Biochemist: The target is a STAS domain-containing protein from Streptomyces, or possibly one domain of it: MRWESETFVQVRRHSRVFEVVVRGEIDYDESDLLGAAWDEADEYDMPATVVDLTGLTFGDSQLLRSLLDARRRHQANGRVFVLLGPLQESVTRLLTISGTLEHFTLTNSRAEAVRTTGGW

The starting binder is a nanobody: EVQLVESGGGLVQPGGSLRLSCAASGFTIDSGTMGWFRQAPGQEREFVALISGLVGKTDYSDSAKGRFTISRDNAKNTVYLQMNSLKPEDTGVYFCAAAKEILFLGLRDLYDYWGQGTQVTVSS

Predicted complex (target, then binder):
Amino acid sequence: MRWESETFVQVRRHSRVFEVVVRGEIDYDESDLLGAAWDEADEYDMPATVVDLTGLTFGDSQLLRSLLDARRRHQANGRVFVLLGPLQESVTRLLTISGTLEHFTLTNSRAEAVRTTGGW
Amino acid sequence: EVQLVESGGGLVQPGGSLRLSCAASGFTIDSGTMGWFRQAPGQEREFVALISGLVGKTDYSDSAKGRFTISRDNAKNTVYLQMNSLKPEDTGVYFCAAAKEILFLGLRDLYDYWGQGTQVTVSS
Repeated sequence: MRWESETFVQVRRHSRVFEVVVRGEIDYDESDLLGAAWDEADEYDMPATVVDLTGLTFGDSQLLRSLLDARRRHQANGRVFVLLGPLQESVTRLLTISGTLEHFTLTNSRAEAVRTTGGW
Repeated sequence: EVQLVESGGGLVQPGGSLRLSCAASGFTIDSGTMGWFRQAPGQEREFVALISGLVGKTDYSDSAKGRFTISRDNAKNTVYLQMNSLKPEDTGVYFCAAAKEILFLGLRDLYDYWGQGTQVTVSS
């Protein structure tokens, strides 16, 4: 039986921004979900991707690897890659302890994300 | 108005095969997520397979992996479920579903539109 509150990744397309919304927990069993989202982002090739992590409650090294992969893909063709927080403490700690937090463009409100990407 | 029309159900012996079709109108099938769900009598509707997005990423329930294949024909705006090696426990009503969002999981509550279903009966 699956629980009613659930982990998921969904994609929303805006005129300039490919939005990826993440909710729940991301670990080994869910790592392919993010990869699928990055593949869609690559195919649509919009100027920017915003990853909404505000609903993310847990992540481990698989989350970290996936976010770094997405950043690398976006850098390769000049697309902007932005994380939307505020991040929950466990996720912030993961990024901080791994020494990778400063490698991401992190925004802490939708208004900030809109300014950072030049509009959605 | 979105409409999803399933066809291809029927009665089949164990070990047999069926191909289900879902013709969509009012919804472009690669703009979001198309899925197949099934419901046996007295049970909740359960996920079978999905195909999602422009890329066409697929996923399957554990019971469907290796036996069922979801596919689509974008020109006909139609999604298919090829079901092989059918078992009596595959008996149920099979529903086509569509979500406006590009999803990568078969979470029933995220699907916005549903067909009326087609009966699949595997005799034992």

Where does it sit?

Structural biologist: Across a strand near the target's N terminus and a neighbouring acidic helix. Every structure and binding outcome here comes from computation rather than measurement. Numbering runs sequentially along each chain, with no antibody scheme. The nanobody's CDR2 faces the helix around target Glu40, while CDR3 meets both the helix and the strand running from target Phe8 to Arg13.

Biochemist: The starting design is our running best. Its Val55 rests against target Asp39, Glu40 and Glu43, with a backbone hydrogen bond to Glu40. Is Val55Gly predicted to bind more weakly or more strongly?

Structural biologist: More weakly, according to the prediction. The mutant cannot be placed reliably on the target. Glycine presumably gives up the packing against the helix and loosens CDR2.

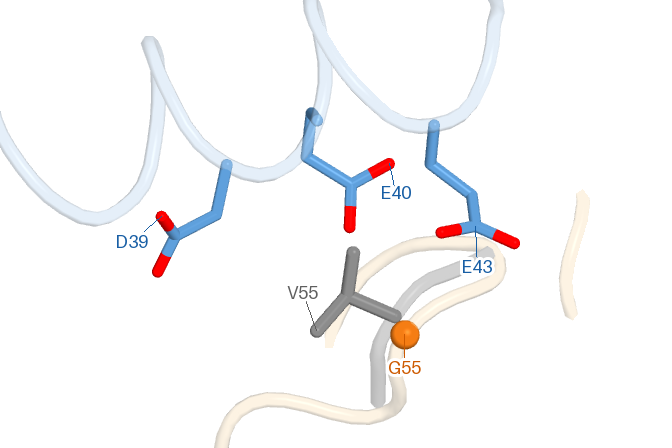
Val55Gly is laid onto the earlier design's pose, with the old side chain gray, the new residue orange and target Asp39, Glu40 and Glu43 blue. Throughout, dashed lines are the polar contacts of just the one model drawn; the text counts only contacts that most of the models share.

Biochemist: In CDR3, Phe104 lies against target Val9, Val11, Ala36, Ala37 and Glu40. How does Phe104Met change predicted affinity?

Structural biologist: It falls, and the binding geometry becomes uncertain. Methionine is hydrophobic too, but a flexible chain probably fills the space between strand and helix less well than a broad ring.

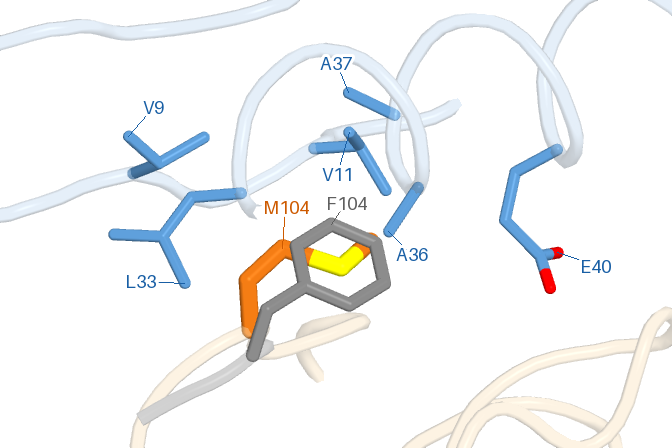
Phe104Met is shown with target Val9, Val11, Leu33, Ala36, Ala37 and Glu40.

Biochemist: Leu54 in CDR2 contacts target Glu43 and Tyr44 and makes a backbone hydrogen bond to Glu40. Does Leu54Pro outperform the running best?

Structural biologist: No, it is predicted to underperform, and no dependable pose emerges. Proline lacks an amide hydrogen and restricts the backbone, so it may disrupt the bond to Glu40.

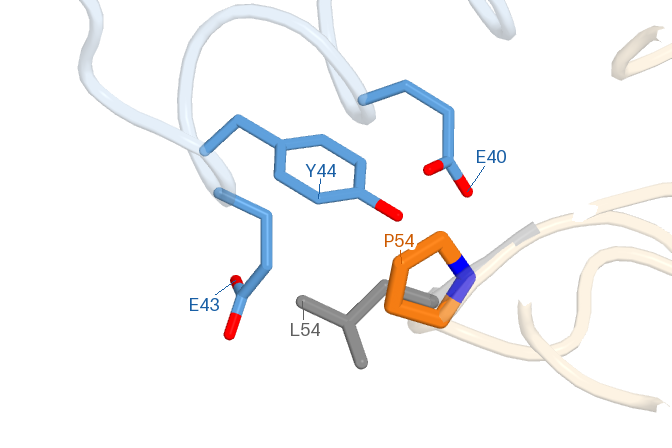
Leu54Pro is laid onto the earlier design's pose beside target Glu40, Glu43 and Tyr44.

Biochemist: Leu110 in CDR3 leans on target Phe8. Would Leu110Ile make predicted binding weaker or stronger?

Structural biologist: Weaker, the prediction says, with the new contacts unresolved. Moving the branch closer to the backbone may spoil the fit against that ring. The starting design remains the running best.

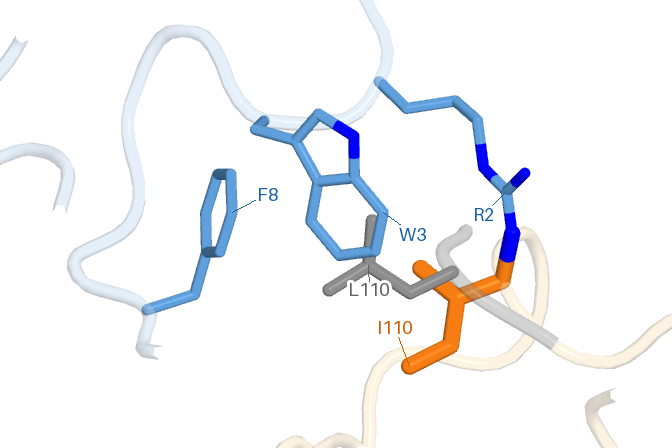
Leu110Ile is shown with target Arg2, Trp3 and Phe8.

Biochemist: Leu103 in CDR3 only grazes target Val9 and Gln10. What does Leu103Thr do to predicted affinity?

Structural biologist: It rises, and this mutant becomes the running best. Threonine touches the same residues just as lightly, so the contacts don't explain the gain. Perhaps a small, polar residue that favors extended backbones sits better beside the target's strand.

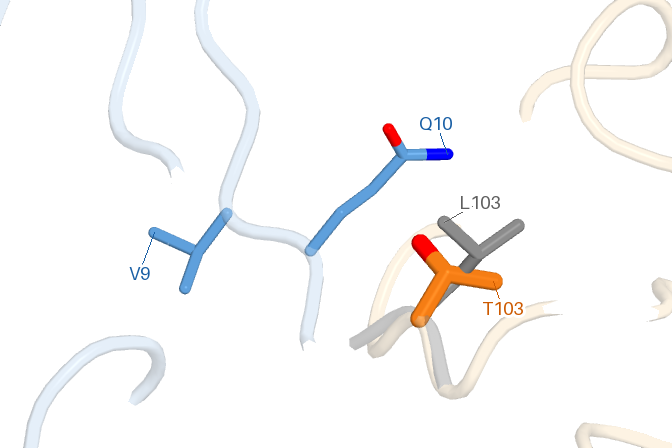
Leu103Thr is shown with target Val9 and Gln10.

Biochemist: With binder Thr103 still only skimming that pair, does Thr103Tyr outperform the running best?

Structural biologist: No, they are predicted to perform alike. Tyrosine lies against target Gln10 and hydrogen-bonds to it, while binder Asp109 and Leu110 pick up target Trp3. The added contacts bring no clear advantage, so threonine stays.

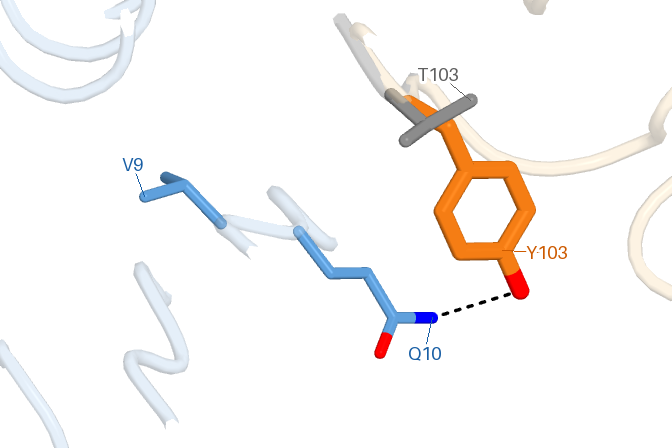
Thr103Tyr is shown with target Val9 and Gln10.

Biochemist: Ile102 in CDR3 pairs backbone to backbone with target Val11 and nestles among Val11, Glu40 and Tyr44. Is Ile102Lys expected to bind more weakly or more strongly?

Structural biologist: Far more weakly, by prediction, and its placement is unreliable. Although target Glu40 is close, this spot seems to need a compact hydrophobic group, and partly burying a charge would be costly.

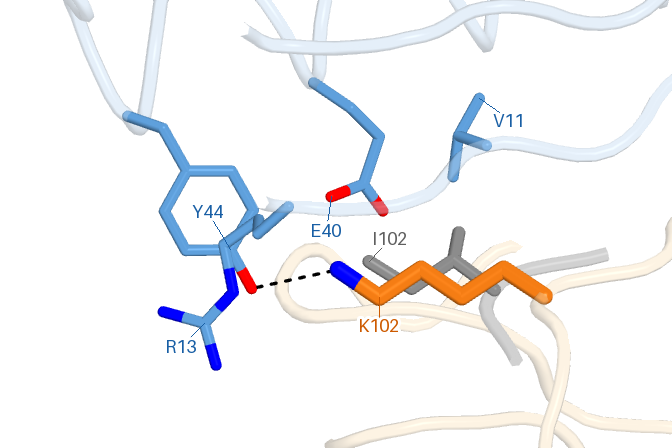
Ile102Lys is shown with target Val11, Arg13, Glu40 and Tyr44.

Biochemist: Binder Val55 sits against the acidic target residues Asp39, Glu40 and Glu43. Describe the change in predicted affinity with Val55Lys.

Structural biologist: It falls sharply, leaving no trustworthy picture of the contacts. Taken with glycine, this suggests that valine's short, branched shape matters more here than a complementary charge.

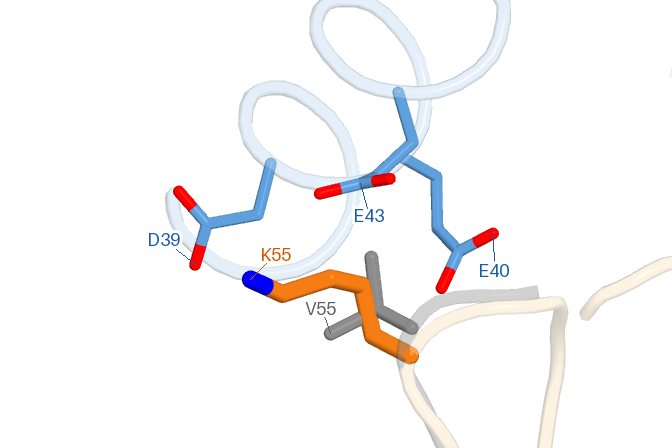
Val55Lys is shown with target Asp39, Glu40 and Glu43.

Biochemist: Gly53 in CDR2 just brushes target Glu40. Does Gly53His beat the running best?

Structural biologist: No, it is expected to underperform badly, and the model settles on no clear pose. There may be no room for a ring, or the loop may need a backbone conformation that favors glycine.

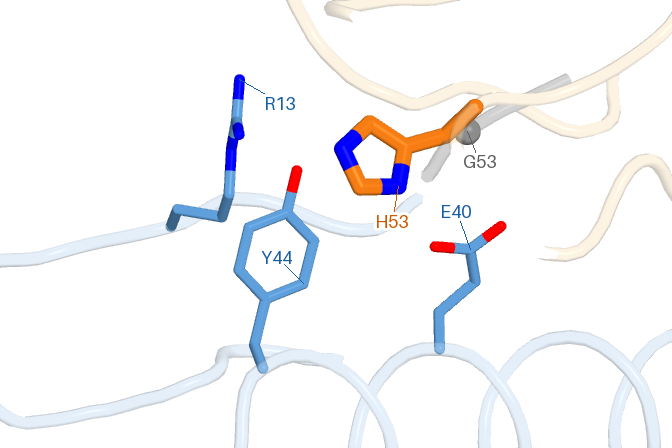
Gly53His is shown with target Arg13, Glu40 and Tyr44.

Biochemist: Back to binder Leu54, lying on target Glu43 and Tyr44 with its backbone bonded to Glu40. Is Leu54Arg predicted to bind more weakly or more strongly?

Structural biologist: More strongly, as modelled, and it joins Thr103 in the running best. The contacts stay the same. Arginine's long stem can preserve the packing, while its positive charge plausibly suits the acidic helix, though no salt bridge appears.

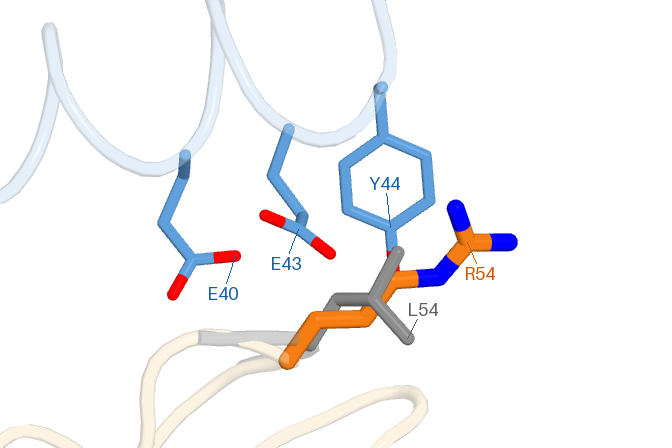
Leu54Arg is shown with target Glu40, Glu43 and Tyr44.

Biochemist: Gly106 in CDR3 makes no lasting contact with the target. How does predicted affinity respond to Gly106Ser?

Structural biologist: It drops steeply. Serine finds no consistent partner either, and binder Phe104 even gains contact with target Leu33, so the contacts don't account for the loss. Glycine may permit a turn that CDR3 needs.

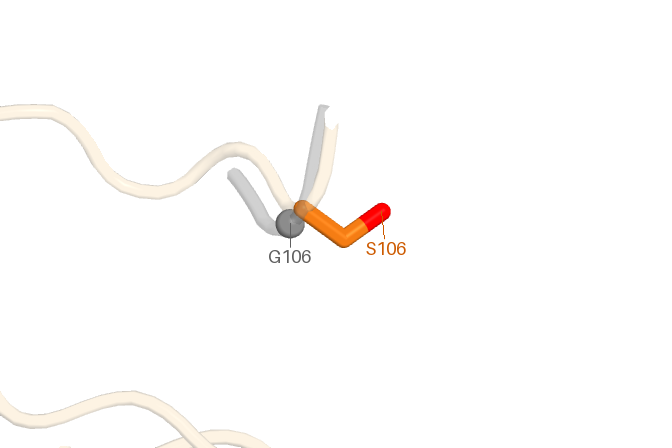
Gly106Ser is shown with no target residue close enough to be drawn.

Biochemist: Binder Ile102 pairs with target Val11 and also touches Glu40 and Tyr44. Does Ile102Arg outperform the running best?

Structural biologist: No, it is predicted to do far worse, with no credible docking arrangement. As with lysine, a long, charged side chain seems a poor substitute for isoleucine's hydrophobic packing.

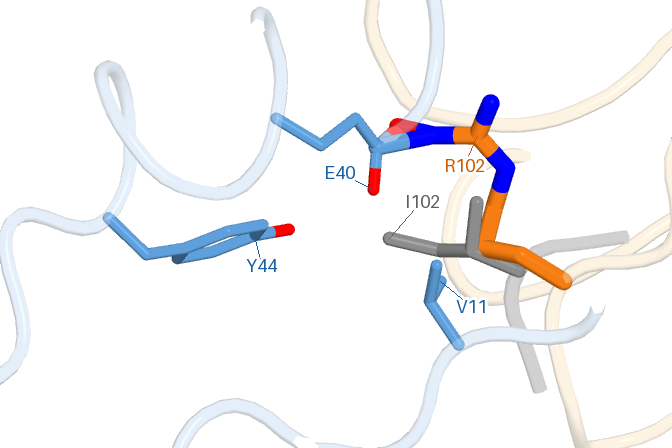
Ile102Arg is shown with target Val11, Glu40 and Tyr44.

Biochemist: Binder Arg54 now covers target Glu43 and Tyr44, keeping the backbone bond to Glu40. Would Arg54Ile be expected to weaken binding or strengthen it?

Structural biologist: Weaken it, the prediction suggests. Isoleucine retains all those contacts, so the difference may lie in losing the positive charge beside the acidic helix.

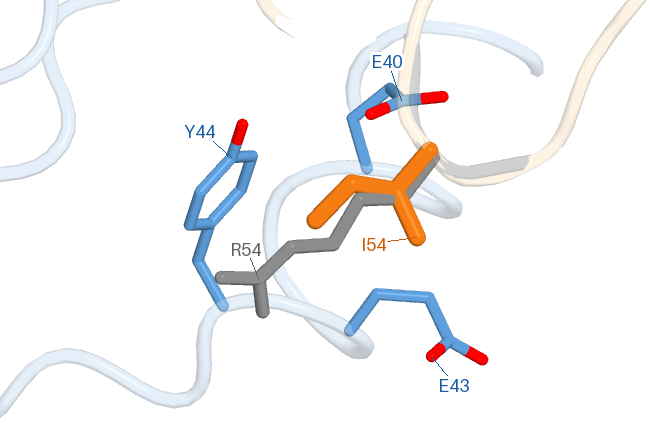
Arg54Ile is shown with target Glu40, Glu43 and Tyr44.

Biochemist: With Arg54 and Thr103 in place, binder Phe104 contacts target Val9, Ala36, Ala37 and Glu40. What does Phe104Met do to predicted affinity in this background?

Structural biologist: It falls a long way, and the pose is again doubtful. Those mutations apparently cannot make up for losing the ring.

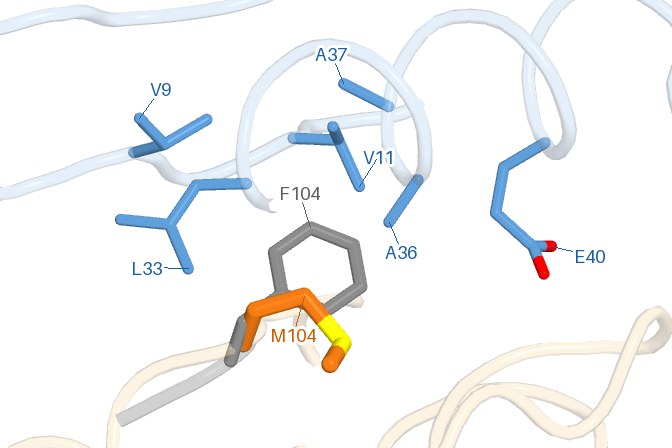
Phe104Met is shown with target Val9, Val11, Leu33, Ala36, Ala37 and Glu40.

Biochemist: Leu105 in CDR3 rests on target Phe8. Does Leu105Gly outperform the running best?

Structural biologist: Yes, it is predicted to, and it is carried forward. Glycine hardly reaches target Thr7 and Phe8, but hydrogen bonds appear elsewhere: binder Arg54 to target Tyr44, binder Thr103 to target Gln10, and binder Phe104 to target Val9, backbone to backbone. Removing the side chain may let CDR3 settle closer along the strand.

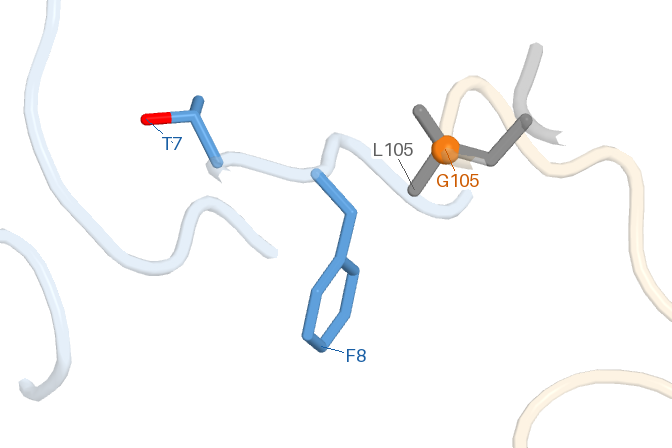
Leu105Gly is shown with target Thr7 and Phe8.

Biochemist: So binder Arg54 hydrogen-bonds to target Tyr44 on top of its earlier helix contacts. Is Arg54Phe expected to bind more weakly or more strongly?

Structural biologist: Far more weakly, the prediction says. Phenylalanine keeps the backbone bond to target Glu40 and the packing against Glu43 and Tyr44, but loses the hydrogen bond to Tyr44. Binder Ile102 also loses touch with that tyrosine. Gains elsewhere, including a salt bridge from binder Glu101 to target Arg12, don't compensate. Arginine's charged, hydrogen-bonding tip again seems to matter.

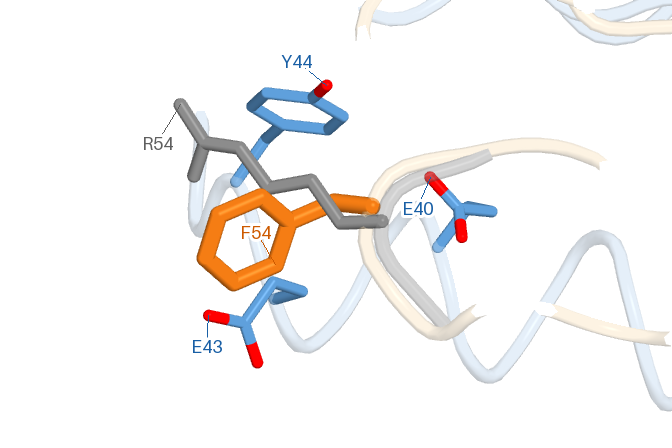
Arg54Phe is shown with target Glu40, Glu43 and Tyr44.

Biochemist: Binder Phe104 now pairs with the backbone of target Val9, and its ring meets Val9, Leu33, Ala36 and Ala37. Describe the change in predicted affinity with Phe104Val.

Structural biologist: It falls greatly. Valine keeps those contacts except Leu33, but the pose shifts. Binder Glu101 and Gly105 gain bonds to the strand, while binder Arg54 loses its hydrogen bond to target Tyr44, binder Lys57 its salt bridge to target Asp32, and binder Leu107 its contact with target Phe8. Valine is probably too short to anchor the original arrangement.

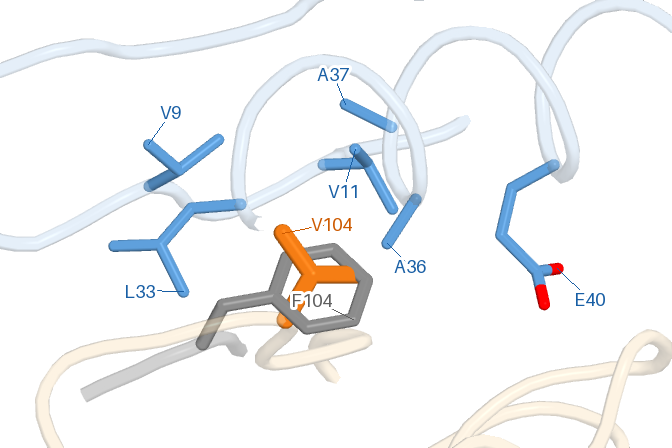
Phe104Val is shown with target Val9, Val11, Leu33, Ala36, Ala37 and Glu40.

Biochemist: In the running best, Lys57 of CDR2 forms that salt bridge with target Asp32 and lies against Ala36. Does Lys57Ser do better?

Structural biologist: Yes, it is expected to bind better, and it becomes the running best. Serine gives up the bridge and only grazes Ala36, while binder Val55 gains contact with target Glu43. An exposed salt bridge is often worth little, and a smaller residue may let CDR2 sit more snugly.

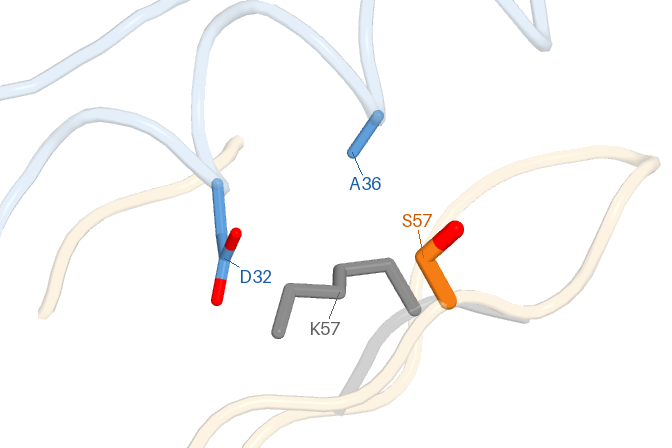
Lys57Ser is shown with target Asp32 and Ala36.

Biochemist: Which design comes out best overall?

Structural biologist: Leu54Arg/Lys57Ser/Leu103Thr/Leu105Gly, which has a confidently modelled interface and is predicted to bind far better than the start. Its sequence is: EVQLVESGGGLVQPGGSLRLSCAASGFTIDSGTMGWFRQAPGQEREFVALISGRVGSTDYSDSAKGRFTISRDNAKNTVYLQMNSLKPEDTGVYFCAAAKEITFGGLRDLYDYWGQGTQVTVSS

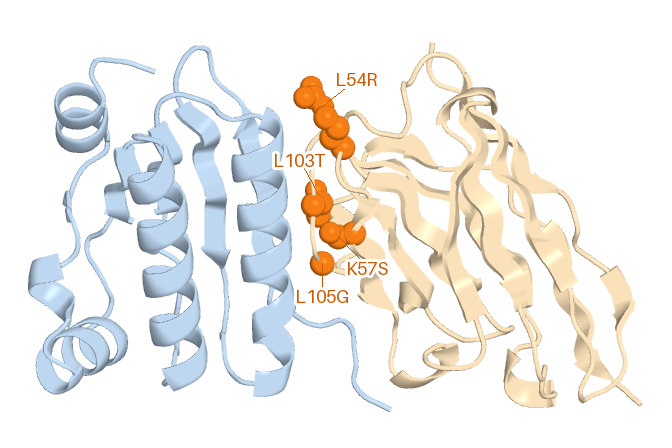
The final complex has the target in pale blue and the binder in pale orange, with side chains that differ from the start as orange spheres.

Biochemist: What does this target want from a binder, then?

Structural biologist: The predictions favor a CDR3 that pairs with the target's backbone at Val9 and Val11 and sets hydrophobic side chains between strand and helix: isoleucine at binder position 102 and a phenylalanine ring at 104. Binder Thr103 adds a hydrogen bond to target Gln10, and binder Leu107 and Leu110 cover target Phe8. Against the acidic helix, they favor arginine at binder position 54 and compact valine at 55, both making backbone hydrogen bonds to target Glu40.

They also favor small residues around these anchors, with glycine at binder positions 53, 105 and 106 and serine at 57. They disfavor positive charges at 55 or 102, glycine at 55, proline or hydrophobic replacements for Arg54, isoleucine at 110, and losing the ring at 104.